# Tuning a nanobody against a TfoX N-terminal domain protein

The starting design is a 126-residue nanobody, modelled with all three CDR loops against a TfoX N-terminal domain-containing protein from Actinomycetes. All structures and binding effects here come from computation, not experiment.

Target: MAYDEQLAARVRELVPPGTAETRMFGGLAFMVNTHMALSLSGDGLLVRVDDPEAAAARGAEEMRMGERVMTGFMRVPAAALATDDALAGWVGPAVAEAQATPPKVRKTPKTPRRPKGSDKNG

Starting nanobody: QVQLVESGGGLVQAGGSLRLSCAASGRTFNIYAMGWFRQAQGKEREFVATIDWSGGTTYYTNSVKGRFTISRDDATNTVYLQMNSLKPEDTAIYYCAAIDLDRMGEGTDEDSYDYWGQGTQVTVSS

Here is the predicted structure of the unmutated complex.
């Protein structure tokens, strides 16, 4: 297991009923309004934020992948999630931010069309 | 928006090797994973290999395990596919694709990928 199952159970109590869960590279993502609101990897959370400075003041950390800093998400270490109130303080706003973000438009399967370009009547 | 550009395709004899490259540009800071898919003429596109950007976890389709290696260069947001011991059945257009962190999903699932390259032809002659 690549994520804390007890933390996942605690998060499940806080997200809206029916919130979709998606497996990711060894982790678990909670999907709201077609967006990731938060995910679990290791013993902490990755949460959607709209104000990274405010989140950092509350103990969240930048997430880096190689030389780049991820934008729009921050890591909350397990130490900052110890109480249910602390956890709710991270989960609630993350869910709300995903709810407020316009839903992604999925590519709709198109009716197949032959790509012969020159078949139009002139 | 993210742009993906593949290179390194071409014609090669069976048993030979090729190295494909895929460079990502644009808003790359939230790319979580990159992968390779291929489509042979007259067939559906299929998963080949994927690598996540955080832990370097890789997955391969069974027919390429032991022959193909996916790798990445964190500094340049580039993924590579080293293809060894090539067979005629590896002939296809190879597409690079990337998963945005916002969507997340299984790296083997084509529907998880938000961004796609134009493809590069690999032809393996017998």
């Amino acid at each position: 297991m690549a994520y804390d199952e007890q933390l996942a159970a605690r998060v499940r109590e806080l997200v809206p009923p029916g919130t979709a869960e998606t497996r990711m590279f060894g982790g678990l993502a909670f999907m709201v309004n077609t967006h990731m609101a938060l995910s679990l990897s290791g013993d902490g959370l990755l949460v959607r934020v709209d104000d990274p400075e405010a989140a950092a003041a509350r103990g969240a950390e930048e997430m880096r992948m190689g030389e780049r800093v991820m934008t729009g998400f921050m890591r909350v270490p397990a130490a900052a999630l110890a109480t249910d109130d602390a956890l709710a303080g991270w989960v609630g706003p993350a869910v709300a931010e995903a709810q407020a973000t316009p839903p992604k438009v999925r590519k709709t399967p198109k009716t197949p069309r032959r790509p012969k370009g020159s078949d139009k009547n002139g | 928006q993210v742009q993906l550009v593949e290179s390194g395709g071409g014609l090669v004899q069976a048993g030979g090797s090729l190295r494909l490259s895929c460079a990502a540009s644009g808003r790359t800071f939230n790319i979580y994973a990159m992968g390779w898919f291929r489509q042979a003429q007259g067939k559906e596109r299929e998963f080949v290999a994927t690598i996540d950007w955080s832990g370097g976890t890789t997955y391969y389709t069974n027919s390429v395990k032991g022959r193909f290696t996916i790798s990445r260069d964190d500094a340049t947001n580039t993924v590579y596919l080293q293809m060894n011991s090539l067979k005629p059945e590896d002939t296809a257009i190879y597409y690079c694709a990337a998963i945005d962190l916002d969507r997340m999903g299984e790296g083997t699932d084509e529907d998880s990928y938000d961004y796609w390259g134009q493809g590069t032809q690999v032809t393996v002659s017998s």

Numbering is sequential along each chain, with no antibody scheme. The nanobody's Y32, A33, T50, D52, T57 and Y59 gather around target F25, while CDR1 hydrogen-bonds to target R68 and T71. In CDR3, L101 packs against target M36, L46, M70 and F73, and D102 forms salt bridges with target R48 and K104.

Each variant edits the nanobody and is compared with the parent sequence, the best design so far.

## Around target F25 and R48

With D52N+G105A, predicted affinity decreases. In the parent, D52 of CDR2 rests on target F25, and G105 of CDR3 grazes the target from T22 to F25. The variant cannot be placed reliably, so whether the lost charge or the added methyl matters is unclear.

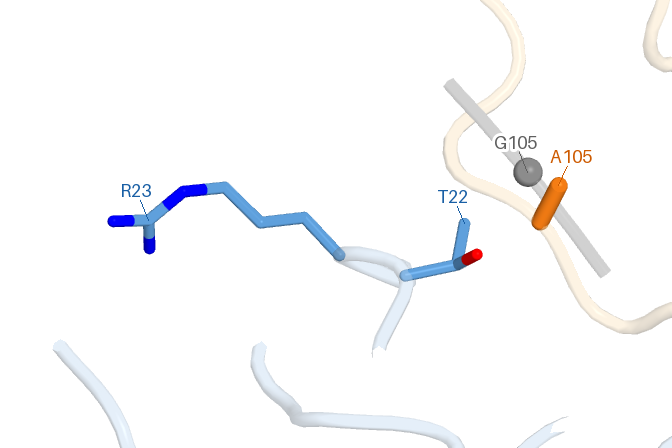
G105A near target T22 and R23, with the old side chain in gray, the new one in orange and target residues in blue. The close-ups each come from a single predicted structure, whose polar contacts are dashed; the text counts only contacts that most of the models share.

Y32L+D102Q+G107S is expected to be a much weaker binder. Y32 covers target M24, F25 and M65, D102 pairs with target R48 and K104, and G107 skims target F25. No dependable pose emerges, but losing both an aromatic ring and a salt-bridging charge is a plausible cause.

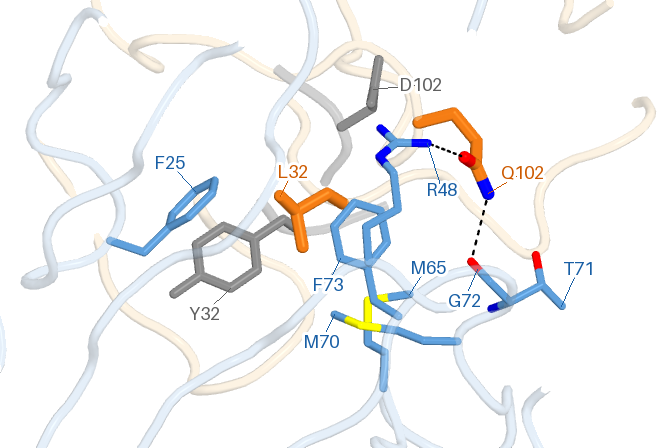
D102Q and Y32L with target F25, R48, M65 and F73.

S54G+G107L is predicted to diminish binding. Glycine removes the side chain that meets target M65, while leucine adds bulk beside target F25. The variant's placement is too uncertain to separate these effects.

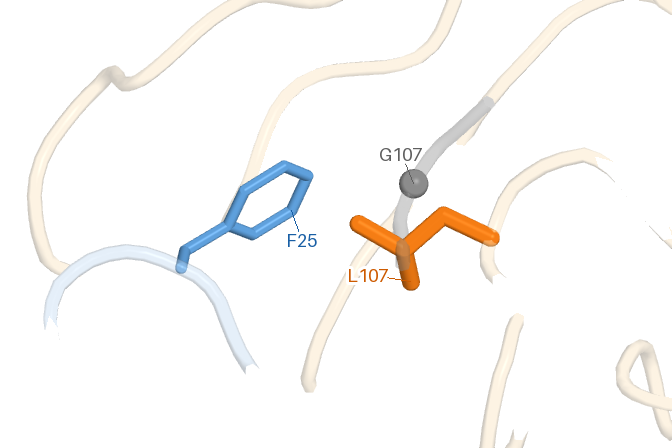
G107L beside target F25.

## The methionine patches and neighboring loops

Predicted affinity is lower for M34E+W53L+M104I. Position 34 has no lasting target contact either way. W53 lies against target M65 and R68, which leucine only brushes, and I104 keeps target M24 and M36 but loses A29. Framework R72 also ends up near the like-charged target R68, although R103 moves away from target K104. Thinner packing may explain the decline.

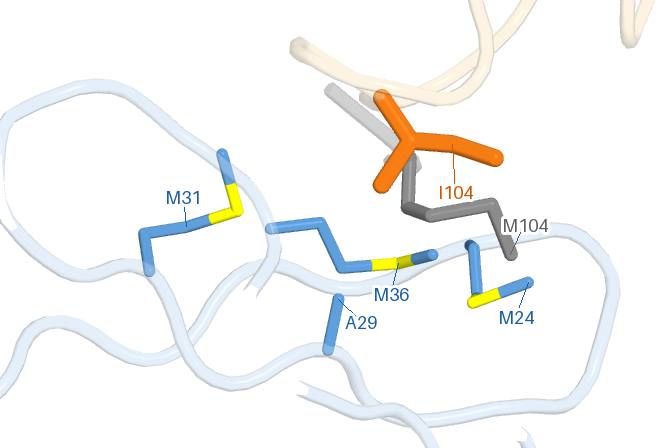
M104I among target M24, A29, M31 and M36.

T28D+I31Q is expected to hurt considerably. Both CDR1 positions hydrogen-bond to target R68 through the backbone, which the new residues could in principle still do. The pose becomes uncertain, and the contacts do not explain why.

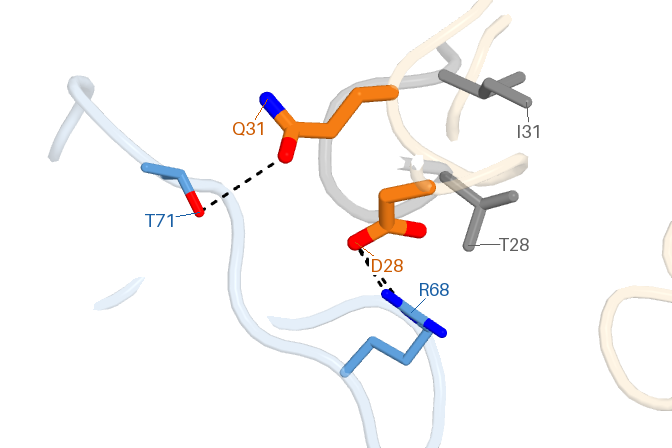
I31Q and T28D near target R68 and T71.

For D102W+D111W, predicted affinity decreases sharply, with no clear docking position. D111 has no stable target contact, but D102 hydrogen-bonds to target H35 and M36 alongside its salt bridges. A large, neutral indole probably suits that polar site poorly.

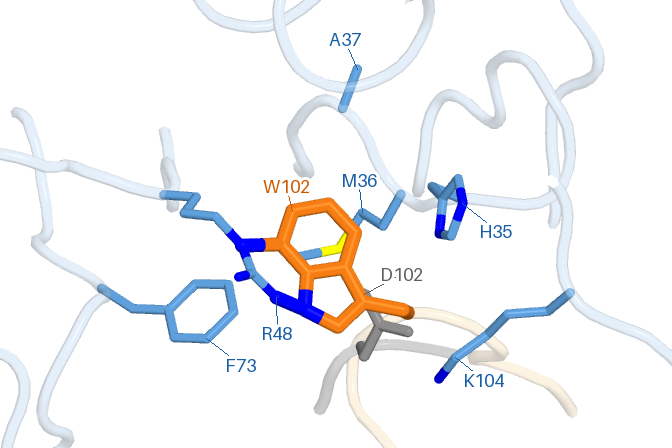
D102W with target H35, M36, R48 and K104.

D52N+W53Q is predicted to diminish binding greatly. These CDR2 neighbors contact target F25, M65 and R68 in the parent, and the variant finds no convincing fit. Glutamine lacks the broad face that tryptophan offers to a methionine, which may contribute.

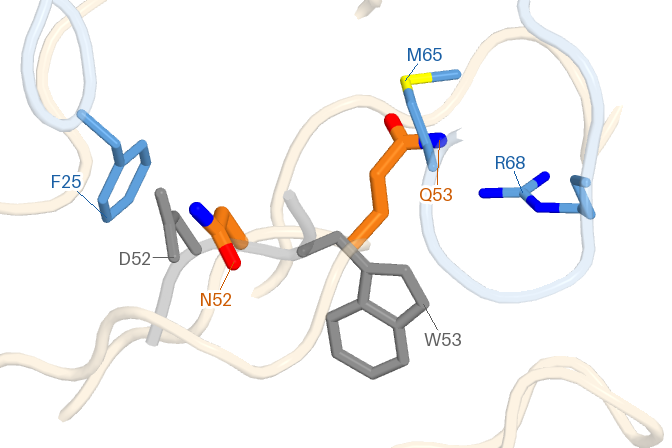
W53Q and D52N near target F25, M65 and R68.

F29D+Y32M is expected to be a weaker binder. CDR1 gives up the ring against target T71 and the ring against target M24, F25 and M65. Either loss, or the new charge, could underlie the unsettled pose.

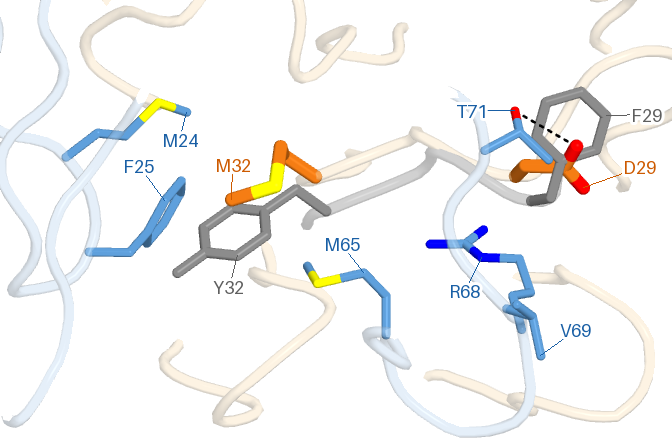
F29D and Y32M with target F25, M65, R68 and T71.

## The cradle for target F25

Y32I+T50N is expected to hurt. Isoleucine still reaches target M65 but loses tyrosine's contacts with target M24 and F25, while N50 meets that phenylalanine as threonine does. D111 gains a salt bridge to target R106, apparently too little to compensate. The lost contacts suggest that position 32 needs tyrosine's reach.

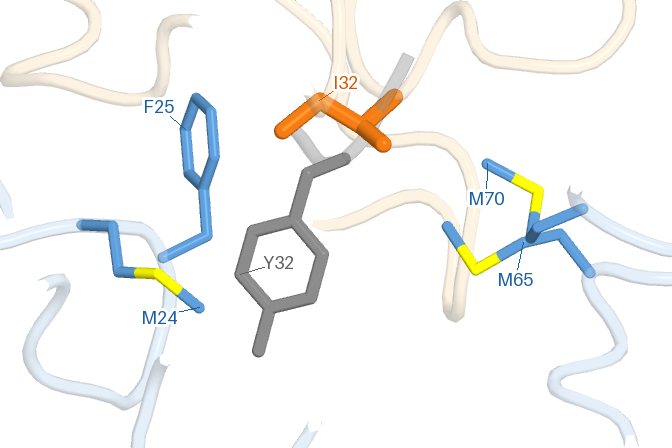
Y32I with target M24, F25, M65 and M70.

Predicted affinity is far lower with D52M+W53I, and the complex is poorly defined. Both replacements are hydrophobic, but methionine needs more room than aspartate beside target F25, and isoleucine offers less surface than tryptophan to target M65 and R68. Shape may matter as much as hydrophobicity.

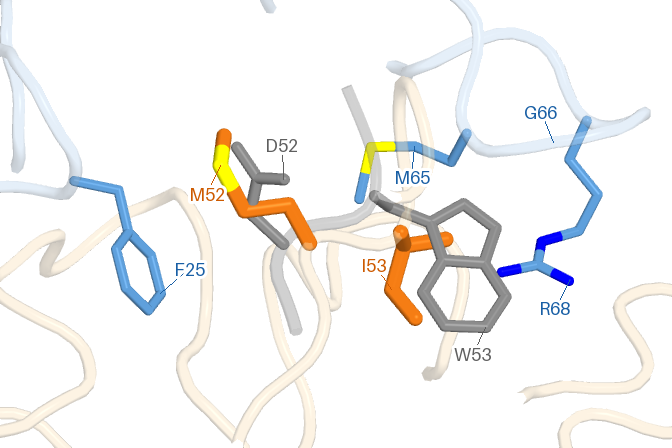
W53I and D52M near target F25, M65, G66 and R68.

D52I+G107R is also expected to be a much weaker binder. Both positions border target F25, and no trustworthy pose remains. Branched isoleucine could crowd the ring, and arginine brings positive charge toward an already basic surface.

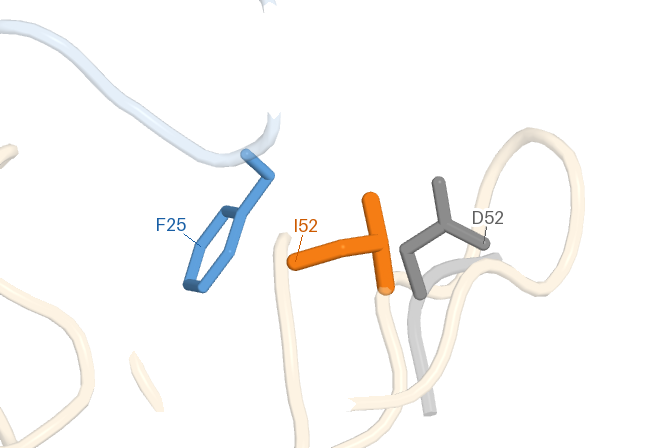
D52I beside target F25.

## CDR3 and the target's basic residues

D102E+E106K is predicted to diminish binding severely. Glutamate keeps the charge that pairs with target R48 and K104 but moves it outward, while lysine reverses the charge resting against target R23. Altered geometry and repulsion are both plausible, and the variant's orientation is unresolved.

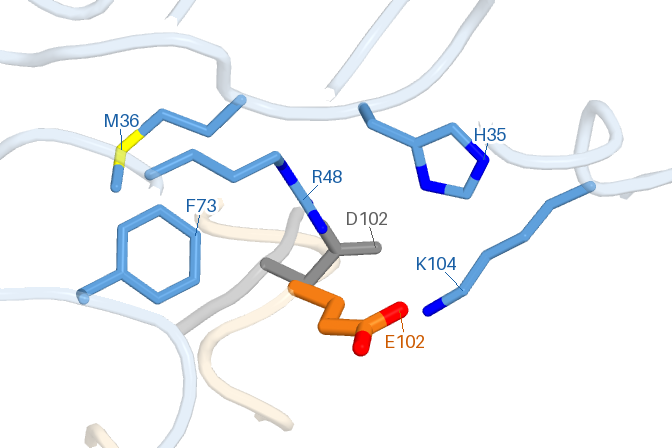
D102E with target H35, M36, R48 and K104.

With N30P+L101F+D102Y, predicted affinity decreases steeply. Proline removes the asparagine that hydrogen-bonds to the backbone of target T71, phenylalanine enlarges the residue lodged among target M36, L46, M70 and F73, and tyrosine gives up the salt bridges. Any of these could explain the lack of a credible pose.

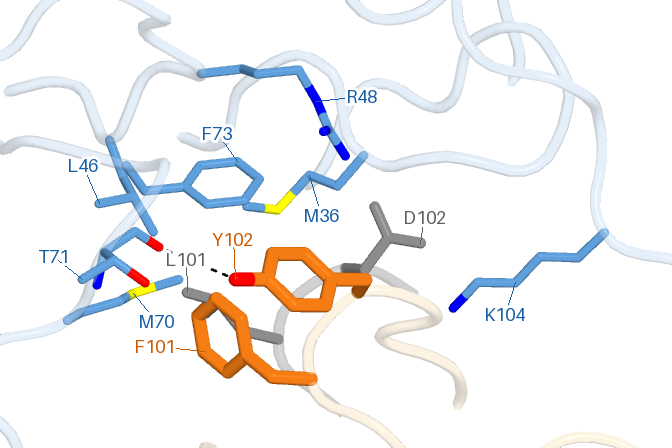
D102Y and L101F among target M36, L46, R48 and F73.

D100N+G105D+G107D is expected to hurt badly. The parent residues make only glancing contacts, D100 with target K104 and the glycines around target F25. The variant has no reliable placement; perhaps replacing both glycines restricts the shape of CDR3.

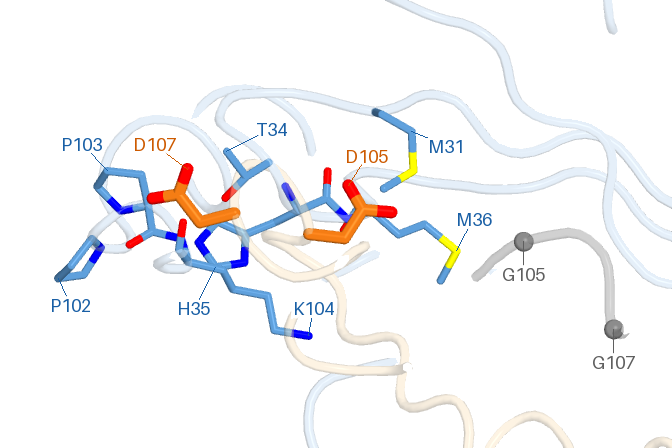
G105D and G107D, laid onto the parent's pose, with target M31, H35, M36 and K104.

R103F+G107E is predicted to boost binding. R103 sits near target K104 and R106, positive against positive, whereas phenylalanine packs on target H35 and K104. E107 rests against target F25, which glycine hardly reaches. Relieved repulsion and added packing likely outweigh the loss of D102's salt bridge to target K104, though neither edit is tested alone. Both carry forward into the new parent sequence.

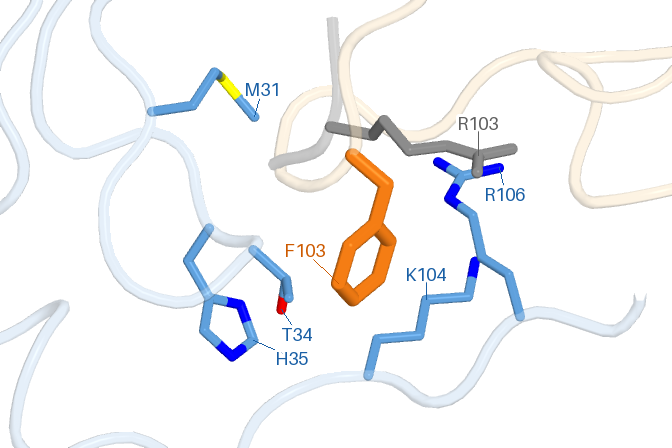
R103F with target T34, H35, K104 and R106.

## CDR loops on the methionine-rich face

Predicted affinity increases with F29S+M104P. Serine replaces packing against target T71 with a hydrogen bond and keeps the backbone bond to target R68, so a ring is not required here. In this parent, M104 contacts target M24 and M36; proline also reaches target A29 and M31, and may stiffen CDR3. Both edits join the parent sequence.

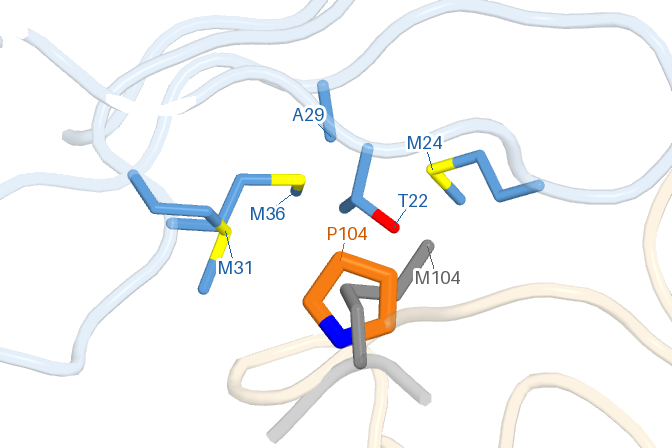
M104P among target M24, A29, M31 and M36.

D52S+S54L+G55N is expected to be a stronger binder, and all three edits are kept. S52 retains the contact with target F25. S54 now only skims target M63, while leucine settles against target M65, a good hydrophobic match. N55 lightly brushes target S41, where glycine has no consistent contact. W53 also gains packing on target G66, and framework N77 on target R68, so the benefit may be spread across the interface.

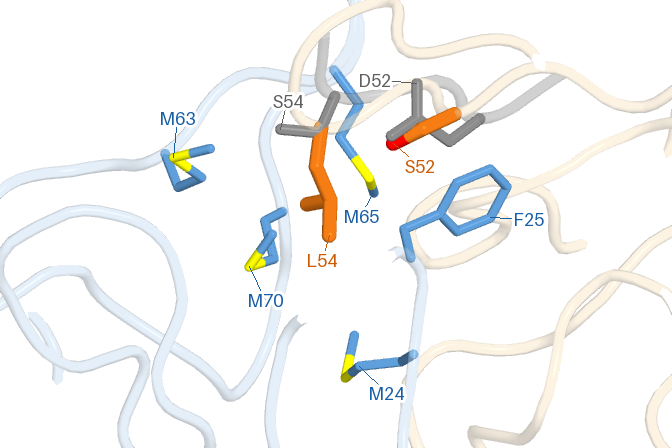
S54L and D52S with target F25, M63, M65 and M70.

## What this target wants

The best design overall carries F29S+D52S+S54L+G55N+R103F+M104P+G107E. Its predicted affinity is far higher than the starting design's, and its interface is modelled with confidence.

Final nanobody: QVQLVESGGGLVQAGGSLRLSCAASGRTSNIYAMGWFRQAQGKEREFVATISWLNGTTYYTNSVKGRFTISRDDATNTVYLQMNSLKPEDTAIYYCAAIDLDFPGEETDEDSYDYWGQGTQVTVSS

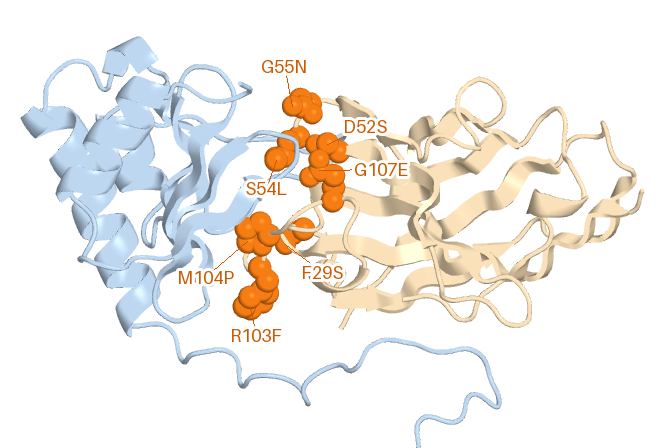
The final complex, with the target in pale blue, the nanobody in pale orange and side chains that differ from the start as orange spheres.

Because edits come in groups, preferences at single positions are inferences. The predictions favor enclosing target F25 with aromatic Y32 and Y59, compact A33, T50, S52 and T57, and E107, which also hydrogen-bonds to its backbone. The target's methionines suit well-fitted hydrophobic side chains: W53 and L54 on target M65, L101 between target M36 and M70, and P104 against target M24, M31 and M36.

The favored polar anchors are D102, engaging target H35, M36 and R48, and the small hydrogen-bonding S29 and N30 at target T71. T28 and I31 hold target R68 through their backbone. Near the target's basic residues, neutral or acidic partners are preferred, such as F103 against target K104 and E106 against target R23.

The predictions argue against replacing D102, even with glutamate, and against removing the rings of Y32 or W53. They also disfavor bulky hydrophobes at 52, substitutions at G105, and positive charge on the target-facing side of CDR3.